# Antibody Fv variants against a Flavobacteriales M23 peptidase

The target is a family M23 peptidase from Flavobacteriales.

Target sequence: MVGIKKQNITVDALKLKTVEVDTFKVTNGYDFPVGKPDAKQYYNAQGFQENYHLGDDWNGVGGGNTDLGDPIYAIANGYVSFAEDIKGGWGNVIRIVHYNPDQSKIESVYAHCQSISVAKGQYITKGTVIGTIGTADGAYLAHLHLEVRDALNMPIGPGYSSDTEGYLDPTNYINNNR

Starting Fv, with VH and VL each numbered sequentially: VH: QVQLQESGPGLVKPSETLSLTCTVSGFDISLYLLHWVRQAPGKGLEWLGVIMQGGETSYNTPFTSRLTISVDTSKNQFSLKLSSVTAADTAVYYCARAPELYLDHWGQGTLVTVSS VL: EIVLTQSPDFQSVTPKEKVTITCRASQSVKRFFHWYQQKPDQSPKLLIKHATELQSGIPSRFSGSGSGTDFTLTINSLEAEDAATYYCQQVHKMLWTFGQGTKLEIK

The two are predicted to dock like this:
């Protein structure tokens, strides 16, 4: 039904669905969120499912806090669904919903940010600066924690689990959808 | 201020189940990995297991058949059960938390003696 | 499955001297490797995380080095309060392992 604009189901449901479709922009490929577009001068210090990790931890090759304050880029066109300080080990978190041309949807999550430069409801394009790399108030040395999820609006989650339902490998997803 | 406190019986009979509770304060228990570690008198630290934020567990290999770790977030508690204990299970038992893959805060420890 | 072997098991040391403790992993653990201090009758305390990152509140005389399989804890200008047992710890496939410990005593 989503791919067919001529659906005449209920007036309210069709009207709401049509309005959402008209306001969304679809993705045109995926880039890395640091050292754009290919993560130049960065490395994945703990990848998806390494020690049950549910995302990627991107660090600058200079080590330590040399990447503190470096720009974080949106991995693809999308809409900001969340941009707040969750506190604890998560810190400042940005979540972006991406609508793909094949009608699939994914969500990207950017955690431990020093700053957030976008707001909920904002449309952003691939490669837009959305924030900066942080330390989650000193809980860690500076790095970006990136998740890619194929289920929208899940709770922030545990960060570590062998159950990957709703989660995708971020590096693999980006590489397969350049 | 982060605090973890172990509680439970200090004496357990052989073949019975050792049961301990860790009560936490000063942090959201659902955001951390939660661990049990023990130390036999005069010996080194021995990792027992962890419960992850989603309720999944990972246990040290020798304990997989006897160990259960569970969490009750509404009570700010997580617990240890070790079945079929012997004198070799006599130890100080610590609870600890991990924000990632290291144990940044520990309880004070509680001695459990397994004896007839 | 991964064994951590510390060296030495025991060392009697003099204040203000440099002390080096080593830990060897039976397989590479990358930087998922940490150091703890346990003073007599106390709980362990985190010193170094990720092989080299000093934990907040730990004196700068402590430092860590290494990656992969060979790791070193260094205490520059030892103080009397550093008399303790030191443990290395690693994580691999969500299995956590401690080394056997290194006990330091002050002469």
């Amino acid at each position: 039904m989503v791919g067919i604009k001529k659906q005449n189901i209920t007036v309210d449901a069709l009207k709401l669905k049509t309005v959402e479709v008209d306001t969304f922009k679809v993705t045109n490929g995926y880039d890395f969120p640091v050292g754009k577009p290919d993560a130049k001068q960065y490395y994945n210090a703990q990848g998806f499912q390494e020690n049950y990790h549910l995302g990627d931890d991107w660090n600058g090759v200079g080590g330590g806090n040399t990447d503190l304050g470096d720009p974080i880029y949106a991995i693809a066109n999308g809409y900001v669904s969340f941009a707040e300080d969750i506190k604890g080990g998560w810190g400042n978190v940005i979540r972006i919903v991406h609508y793909n041309p094949d009608q699939s949807k994914i969500e990207s999550v950017y955690a431990h940010c020093q700053s957030i430069s976008v707001a909920k409801g904002q449309y952003i394009t691939k490669g837009t600066v959305i924030g900066t790399i942080g330390t989650a108030d000193g809980a860690y040395l500076a790095h970006l924690h990136l998740e890619v999820r194929d289920a929208l609006n899940m709770p922030i989650g545990p960060g570590y689990s062998s159950d990957t339902e709703g989660y995708l490998d971020p590096t693999n997803y980006i590489n397969n959808n350049r | 201020q982060v605090q973890l406190q172990e509680s439970g019986p200090g004496l357990v009979k052989p073949s019975e189940t050792l049961s301990l509770t860790c009560t936490v304060s000063g942090f959201d228990i659902s955001l951390y990995l939660l661990h049990w570690v023990r130390q036999a008198p005069g010996k080194g630290l021995e990792w027992l297991g962890v419960i992850m934020q989603g309720g999944e567990t990972s246990y040290n290999t020798p304990f997989t058949s006897r160990l259960t770790i569970s969490v009750d977030t509404s009570k700010n508690q997580f617990s240890l059960k070790l079945s079929s204990v012997t004198a070799a299970d006599t130890a100080v038992y610590y609870c600890a938390r991990a924000p990632e893959l290291y144990l940044d805060h520990w309880g004070q420890g509680t001695l459990v003696t397994v004896s007839s | 499955e991964i064994v951590l072997t510390q060296s030495p098991d025991f060392q009697s040391v003099t204040p203000k001297e440099k002390v080096t403790i080593t830990c060897r992993a039976s397989q590479s653990v990358k930087r998922f490797f940490h150091w703890y201090q346990q003073k007599p009758d106390q709980s362990p305390k985190l010193l170094i995380k990720h092989a080299t990152e000093l934990q907040s509140g730990i004196p700068s005389r402590f430092s860590g080095s290494g990656s992969g399989t060979d790791f070193t804890l260094t205490i520059n200008s030892l103080e009397a309060e550093d008399a303790a047992t030191y443990y290395c710890q690693q994580v691999h496939k969500m299995l956590w392992t401690f080394g056997q410990g290194t006990k330091l005593e002050i002469k």

Every structure and binding effect here is a computed estimate, and none has been measured.

## VL K30S/V91L

The predicted affinity of VL K30S/V91L comes out behind that of the starting design, our first incumbent. VL Lys30 forms a salt bridge with target Glu50, which serine cannot keep, while leucine adds bulk where VL Val91 only grazes target Asn51. The lost charge pair is a plausible cause, but the mutant has no reliable placement on the target to confirm it.

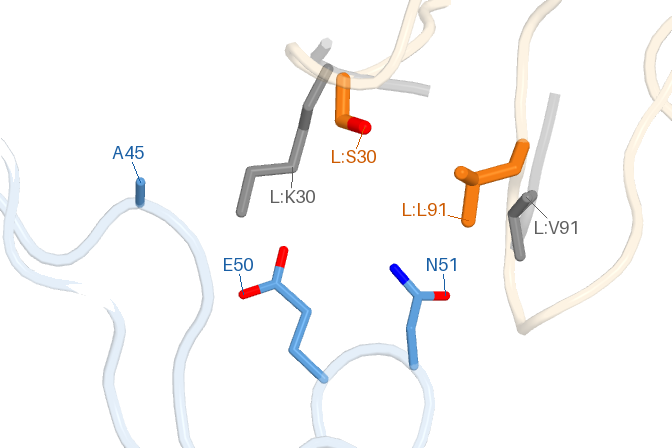
VL K30S/V91L near target Ala45, Glu50 and Asn51, with old side chains gray, new ones orange and target residues blue. Dashes in these pictures mark polar contacts in a single prediction; the text counts only contacts that most of the models share.

## VH Y102H

Modelled engagement of the target wanes with VH Y102H. The incumbent's tyrosine hydrogen-bonds to the backbone of target Ala139. The mutant's pose is uncertain, but histidine is shorter and probably cannot reach as far as the tyrosine hydroxyl.

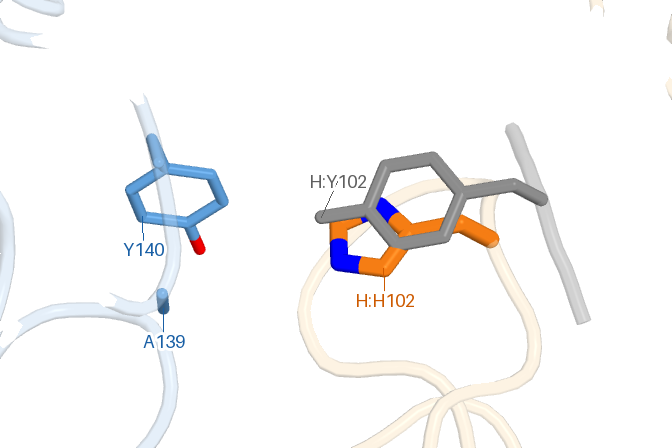
VH Y102H beside target Ala139 and Tyr140.

## VH M52N/Q53L and VL E53V

If we introduce VH M52N/Q53L with VL E53V, we see looser predicted binding. VH Met52 lies against target Tyr52 and Tyr160, VH Gln53 hydrogen-bonds to the backbone of target Pro158, and VL Glu53 rests on target Leu141. The new contacts are unresolved. Asparagine presumably covers aromatic rings less well than methionine, and a leucine side chain cannot hydrogen-bond.

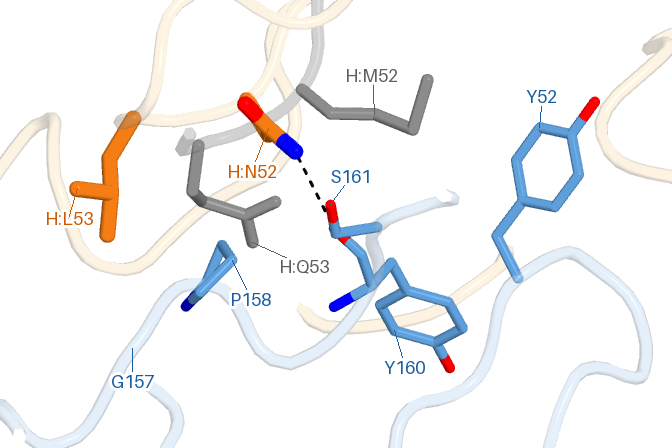
VH M52N/Q53L among target Tyr52, Pro158 and Tyr160.

## VH S30E and VL W96Y

VH S30E with VL W96Y yields a tighter binder in the prediction, and this mutant becomes the incumbent. Neither original residue touches the target consistently. Afterwards, VH Glu30 just brushes target Gly157 and Pro158, and VL Tyr96 still has no steady contact.

Nearby, VH Leu31 gains packing against target Ile86, Ile156 and Gly157, while VL Met94 stops packing against target Asn51. The benefit may be indirect, through loop positioning, and cannot be assigned to either replacement.

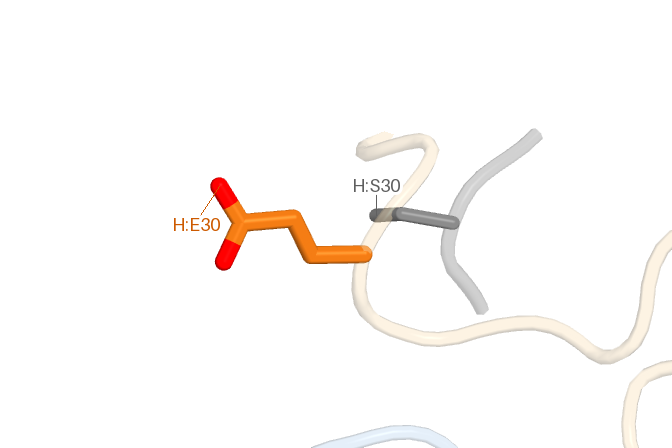
VH S30E, with no target residue close enough to be drawn.

## VH L33F/L101F

The outcome of VH L33F/L101F is no real change in computed binding, so the incumbent stays. VH Phe101 keeps the leucine's contacts with target Asn51 and Tyr160 and adds Gln46. VH Phe33 holds target Tyr160 but gives up Pro158, and VH Leu31 leaves target Ile86, Trp90 and Ile156. The rings seem to fit, with gains and losses roughly cancelling.

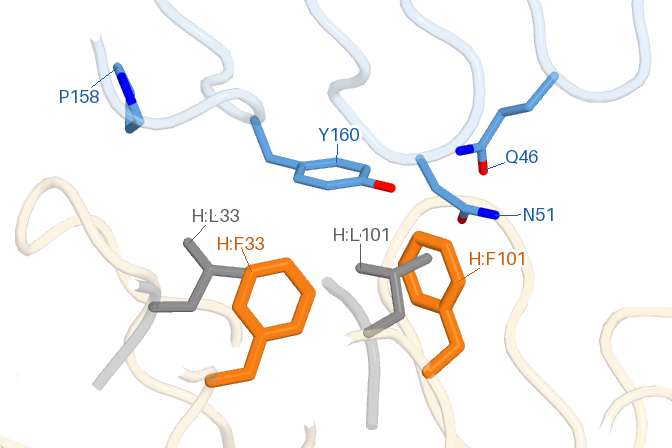
VH L33F/L101F with target Gln46, Asn51, Pro158 and Tyr160.

## VH L33V and VL F32I/E53S

Set against the incumbent, VH L33V with VL F32I/E53S falls far behind in predicted affinity. VH Leu33 normally covers target Pro158 and Tyr160, VL Phe32 lies against target Gln46 and Glu50, and VL Glu53 touches target Leu141 and bonds to its backbone. No dependable pose emerges, but each replacement shrinks its side chain, likely thinning the packing on both chains.

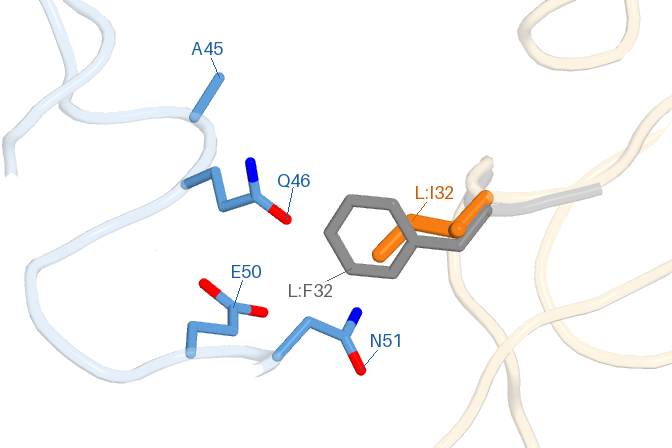
VL F32I, laid onto the incumbent's pose, near target Gln46, Glu50 and Asn51.

## VH Y32K/Y102F and VL F32V

Predicted engagement drops sharply with VH Y32K/Y102F plus VL F32V. Lysine replaces a ring resting on target Gly88, VH Phe102 lacks the hydroxyl for bonding to target Ala139, and VL Val32 removes the flat face over target Gln46 and Glu50. Any of these could matter, and the mutant's geometry is too uncertain to say which.

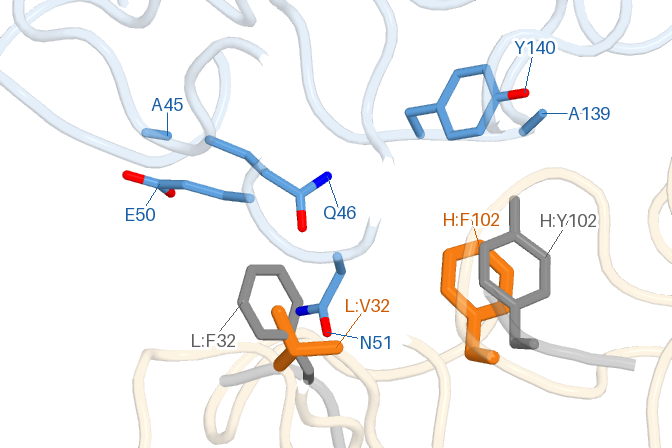
VL F32V and VH Y102F with target Gln46, Glu50, Ala139 and Tyr140.

## VH L31M

Introduce VH L31M and modelled binding tightens, giving a new incumbent. VH Leu31 sits against target Ile86, Trp90, Ile156 and Gly157, whereas methionine lies on target Gly88. VH Glu56 regains packing with target Tyr52, as does VL Met94 with target Asn51, but VH Tyr32, Leu33 and Gln53 each give up a contact. A flexible, unbranched side chain may let the Fv settle differently, though the contacts do not clearly explain the gain.

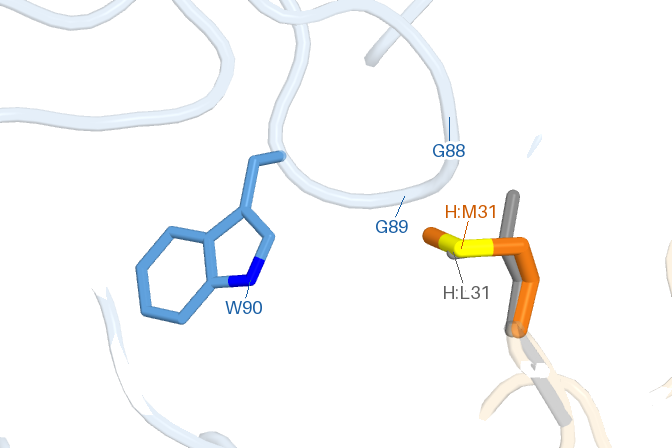
VH L31M near target Gly88, Gly89 and Trp90, with the old binder laid onto the new pose.

## VH L101H and VL K93H/M94H

Applied to this binder, VH L101H with VL K93H/M94H yields a much looser predicted complex. VH Leu101 and VL Met94 both press against target Asn51 and Tyr160, and the methionine also reaches target Tyr52. VL Lys93 and Met94 bond to target Asn51 through their backbones. The mutant cannot be placed with confidence, but rigid, polar histidines probably suit this packed patch poorly and may disturb that backbone.

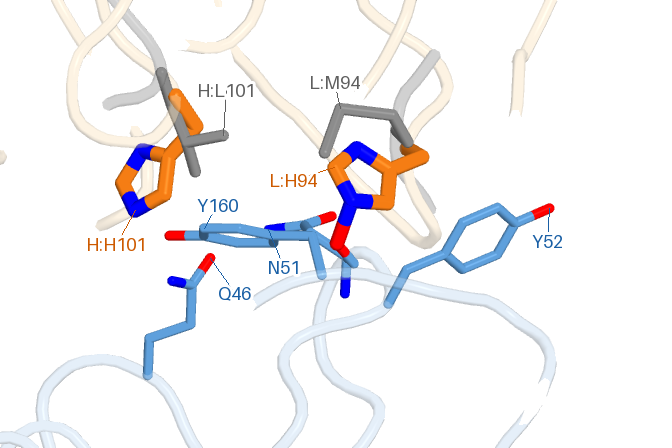
VL M94H and VH L101H around target Gln46, Asn51, Tyr52 and Tyr160.

## VH G54A/E100Y/Y102K

The outcome of VH G54A/E100Y/Y102K is a large loss of computed binding. In the incumbent, VH Glu100 leans on target Tyr140, while VH Gly54 and Tyr102 skim target Pro158 and Ala139, respectively. Tyrosine might crowd its site, lysine removes an aromatic face, and alanine could restrict CDR-H2. Without a trustworthy pose, these remain guesses.

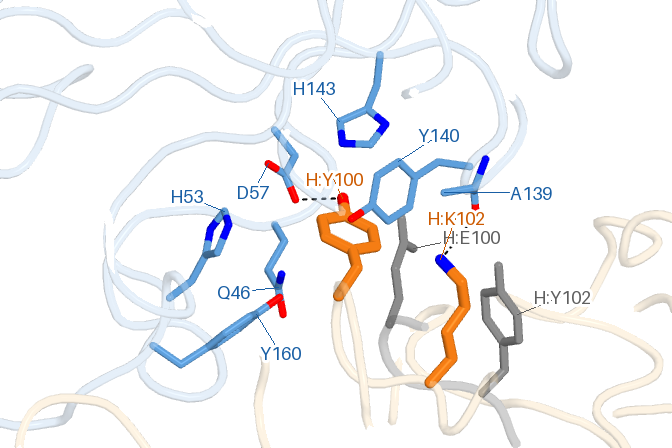
VH E100Y/Y102K near target Asp57, Ala139, Tyr140 and Tyr160.

## VH M31H and VL R31N

The expected affinity of VH M31H with VL R31N comes out even, and the incumbent is kept. VH His31 trades target Gly88 for Trp90 and Ile156, while VL Asn31 loses the arginine's faint touch on target Tyr43. New hydrogen bonds link VH Tyr32 to target Gly89 and VH Gln53 to target Tyr167, perhaps offsetting lost packing at target Asn51 and Tyr52.

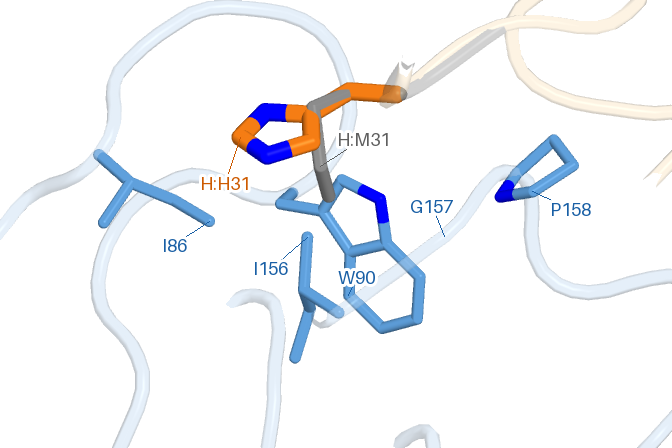
VH M31H near target Ile86, Trp90 and Ile156, with the old binder laid onto the new pose.

## VH E56Y/L101K and VL H50V

Modelled engagement falls steeply with VH E56Y/L101K plus VL H50V. VH Glu56 hydrogen-bonds to target Ser161 and Ser162, where tyrosine may be too bulky. Lysine brings a charge to the site where VH Leu101 meets target Asn51 and Tyr160, and burying it would likely be costly. VL His50 has only a glancing contact with target Leu141 to lose. Where the new side chains settle is unclear.

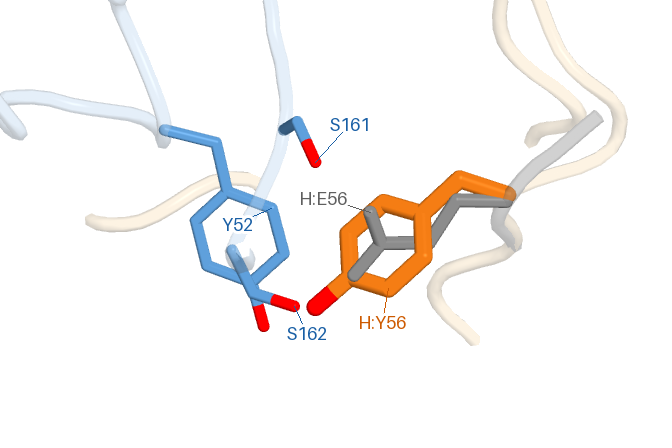
VH E56Y, laid onto the incumbent's pose, beside target Tyr52, Ser161 and Ser162.

## VH M31L/E56S and VL R31K

If we introduce VH M31L/E56S with VL R31K, we see much tighter predicted binding, and this mutant takes over as incumbent. VH Ser56 sheds the glutamate's packing but still bonds to target Ser161 and the Ser162 backbone. VH Leu31 returns to target Trp90, Ile156 and Gly157, and VL Lys31 loses the arginine's light contact with target Tyr43.

The pose also shifts. VH Leu33 reaches target Pro158, VH Met52 reaches target Ser161, and VH Gln53 bonds backbone to backbone with target Tyr160. Since leucine earlier trailed methionine at VH 31, the reversion seems an unlikely sole cause. Removing a negative charge near target Asp163 may help, but VH E56S is not tested alone.

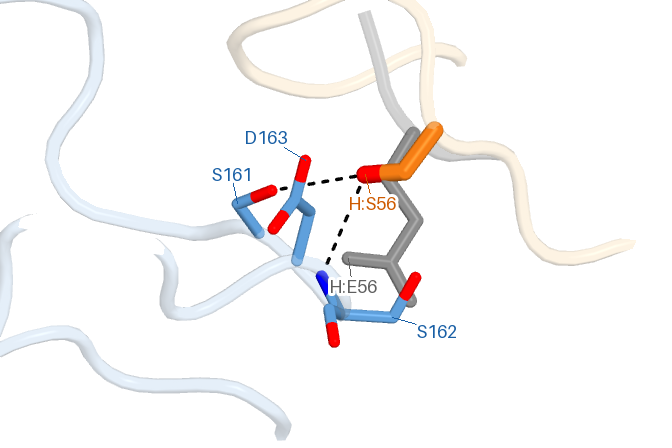
VH E56S beside target Ser161, Ser162 and Asp163, with the old binder laid onto the new pose.

## VH S56K

VH S56K yields a binder predicted to match the incumbent, so serine stays. Lysine gives up the hydrogen bonds to target Ser161 and Ser162 and lies against Asp163, while VH Leu31 picks up target Ile86. Those bonds appear replaceable, which fits the idea that avoiding a negative charge here matters more than being small.

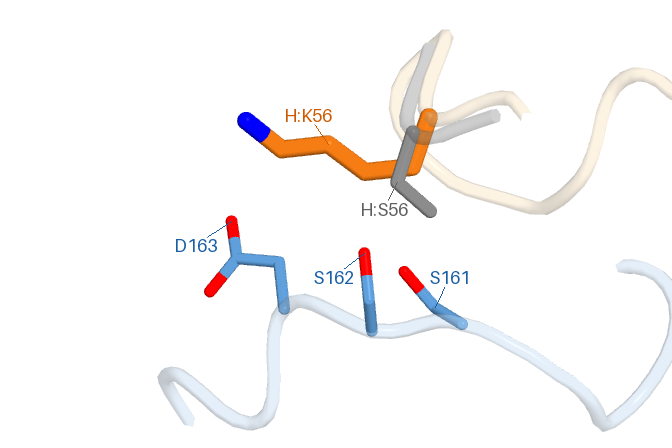
VH S56K with target Ser161, Ser162 and Asp163.

## VH E100D and VL F32R

The outcome of VH E100D with VL F32R is a heavy loss of predicted binding. VH Glu100 lies against target Tyr140 and Tyr160, and aspartate keeps its charge with less reach. Arginine might seem a good partner for target Glu50, but it removes the VL Phe32 ring that covers both that residue and target Gln46. Lost packing is a reasonable inference, although the complex is too uncertain to inspect.

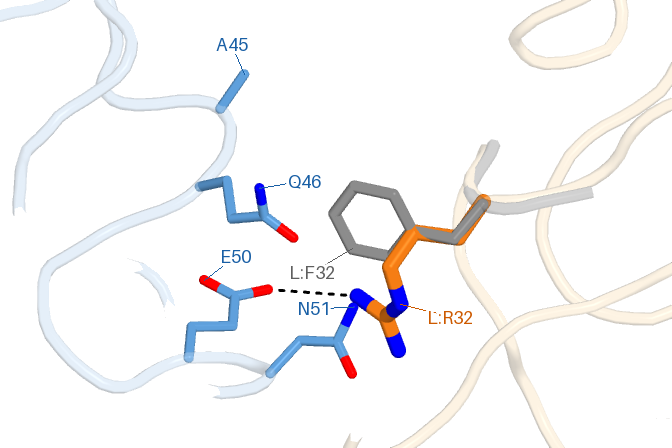
VL F32R near target Ala45, Gln46, Glu50 and Asn51.

## VH L33M/M52L

The computed affinity of VH L33M/M52L comes out far behind the incumbent's. Both new residues still touch target Tyr160, but VH Met33 loses target Pro158 and VH Leu52 loses target Ser161. VH Leu31 also lifts off target Trp90, Ile156 and Gly157, and added contacts at target Ser162 and Glu50 evidently do not compensate. The swap leaves composition unchanged, so side-chain shape seems to matter beyond hydrophobicity.

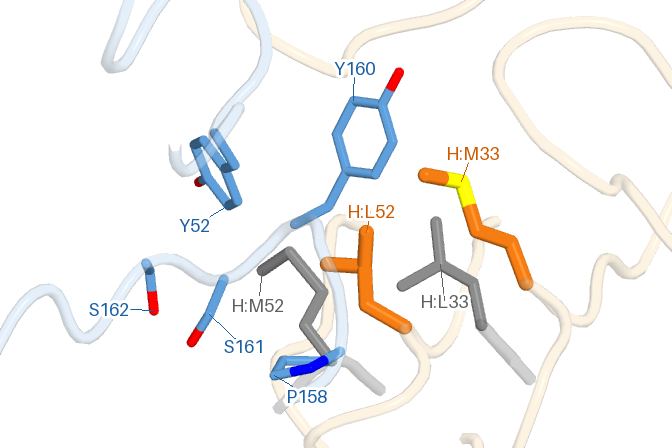
VH L33M/M52L among target Tyr52, Pro158, Tyr160 and Ser161.

## The resulting design: VH S30E/E56S and VL R31K/W96Y

The best design overall comes from the VH M31L/E56S and VL R31K mutant. It differs from the start by VH S30E/E56S and VL R31K/W96Y, and is predicted to bind far better, with a confidently modelled interface.

Final sequence: VH: QVQLQESGPGLVKPSETLSLTCTVSGFDIELYLLHWVRQAPGKGLEWLGVIMQGGSTSYNTPFTSRLTISVDTSKNQFSLKLSSVTAADTAVYYCARAPELYLDHWGQGTLVTVSS VL: EIVLTQSPDFQSVTPKEKVTITCRASQSVKKFFHWYQQKPDQSPKLLIKHATELQSGIPSRFSGSGSGTDFTLTINSLEAEDAATYYCQQVHKMLYTFGQGTKLEIK

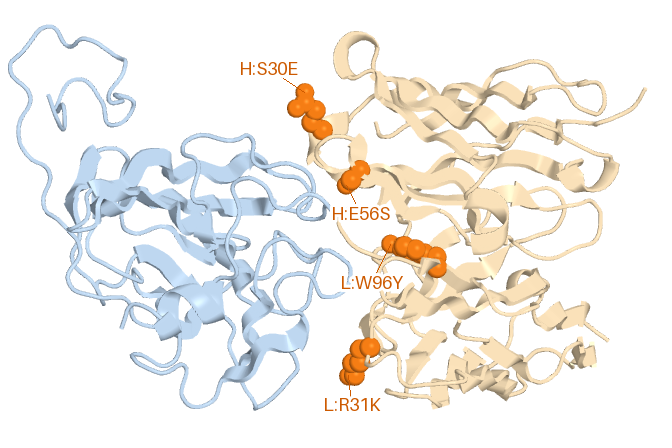
The whole final complex, with the target pale blue, the binder pale orange and side chains that differ from the start as orange spheres.

## What this target wants from a binder

The predictions favor a well-fitted nonpolar cluster around target Tyr160, built from VH Leu33, Met52 and Leu101 and VL Met94, and extending to target Asn51, Tyr52 and Pro158. Hydrogen bonds from VH Gln53 and the backbone of VL 93 and 94 border it. They also favor keeping an aromatic ring at VL 32 and a positive charge at VL 30 near target Glu50, along with VH Glu100 and Tyr102 at target Ala139 and Tyr140.

There is more freedom at VH 56, where serine and lysine fare alike, and at VH 31, where leucine, methionine and histidine are all accommodated. Paired phenylalanines at VH 33 and 101 are tolerated too.

The predictions argue against polar or charged residues in the nonpolar cluster, swapping the leucine and methionine at VH 33 and 52, losing the VL Phe32 ring, and replacing VH Tyr102. Only the last warning has a single replacement behind it, so the others are less certain at any one position.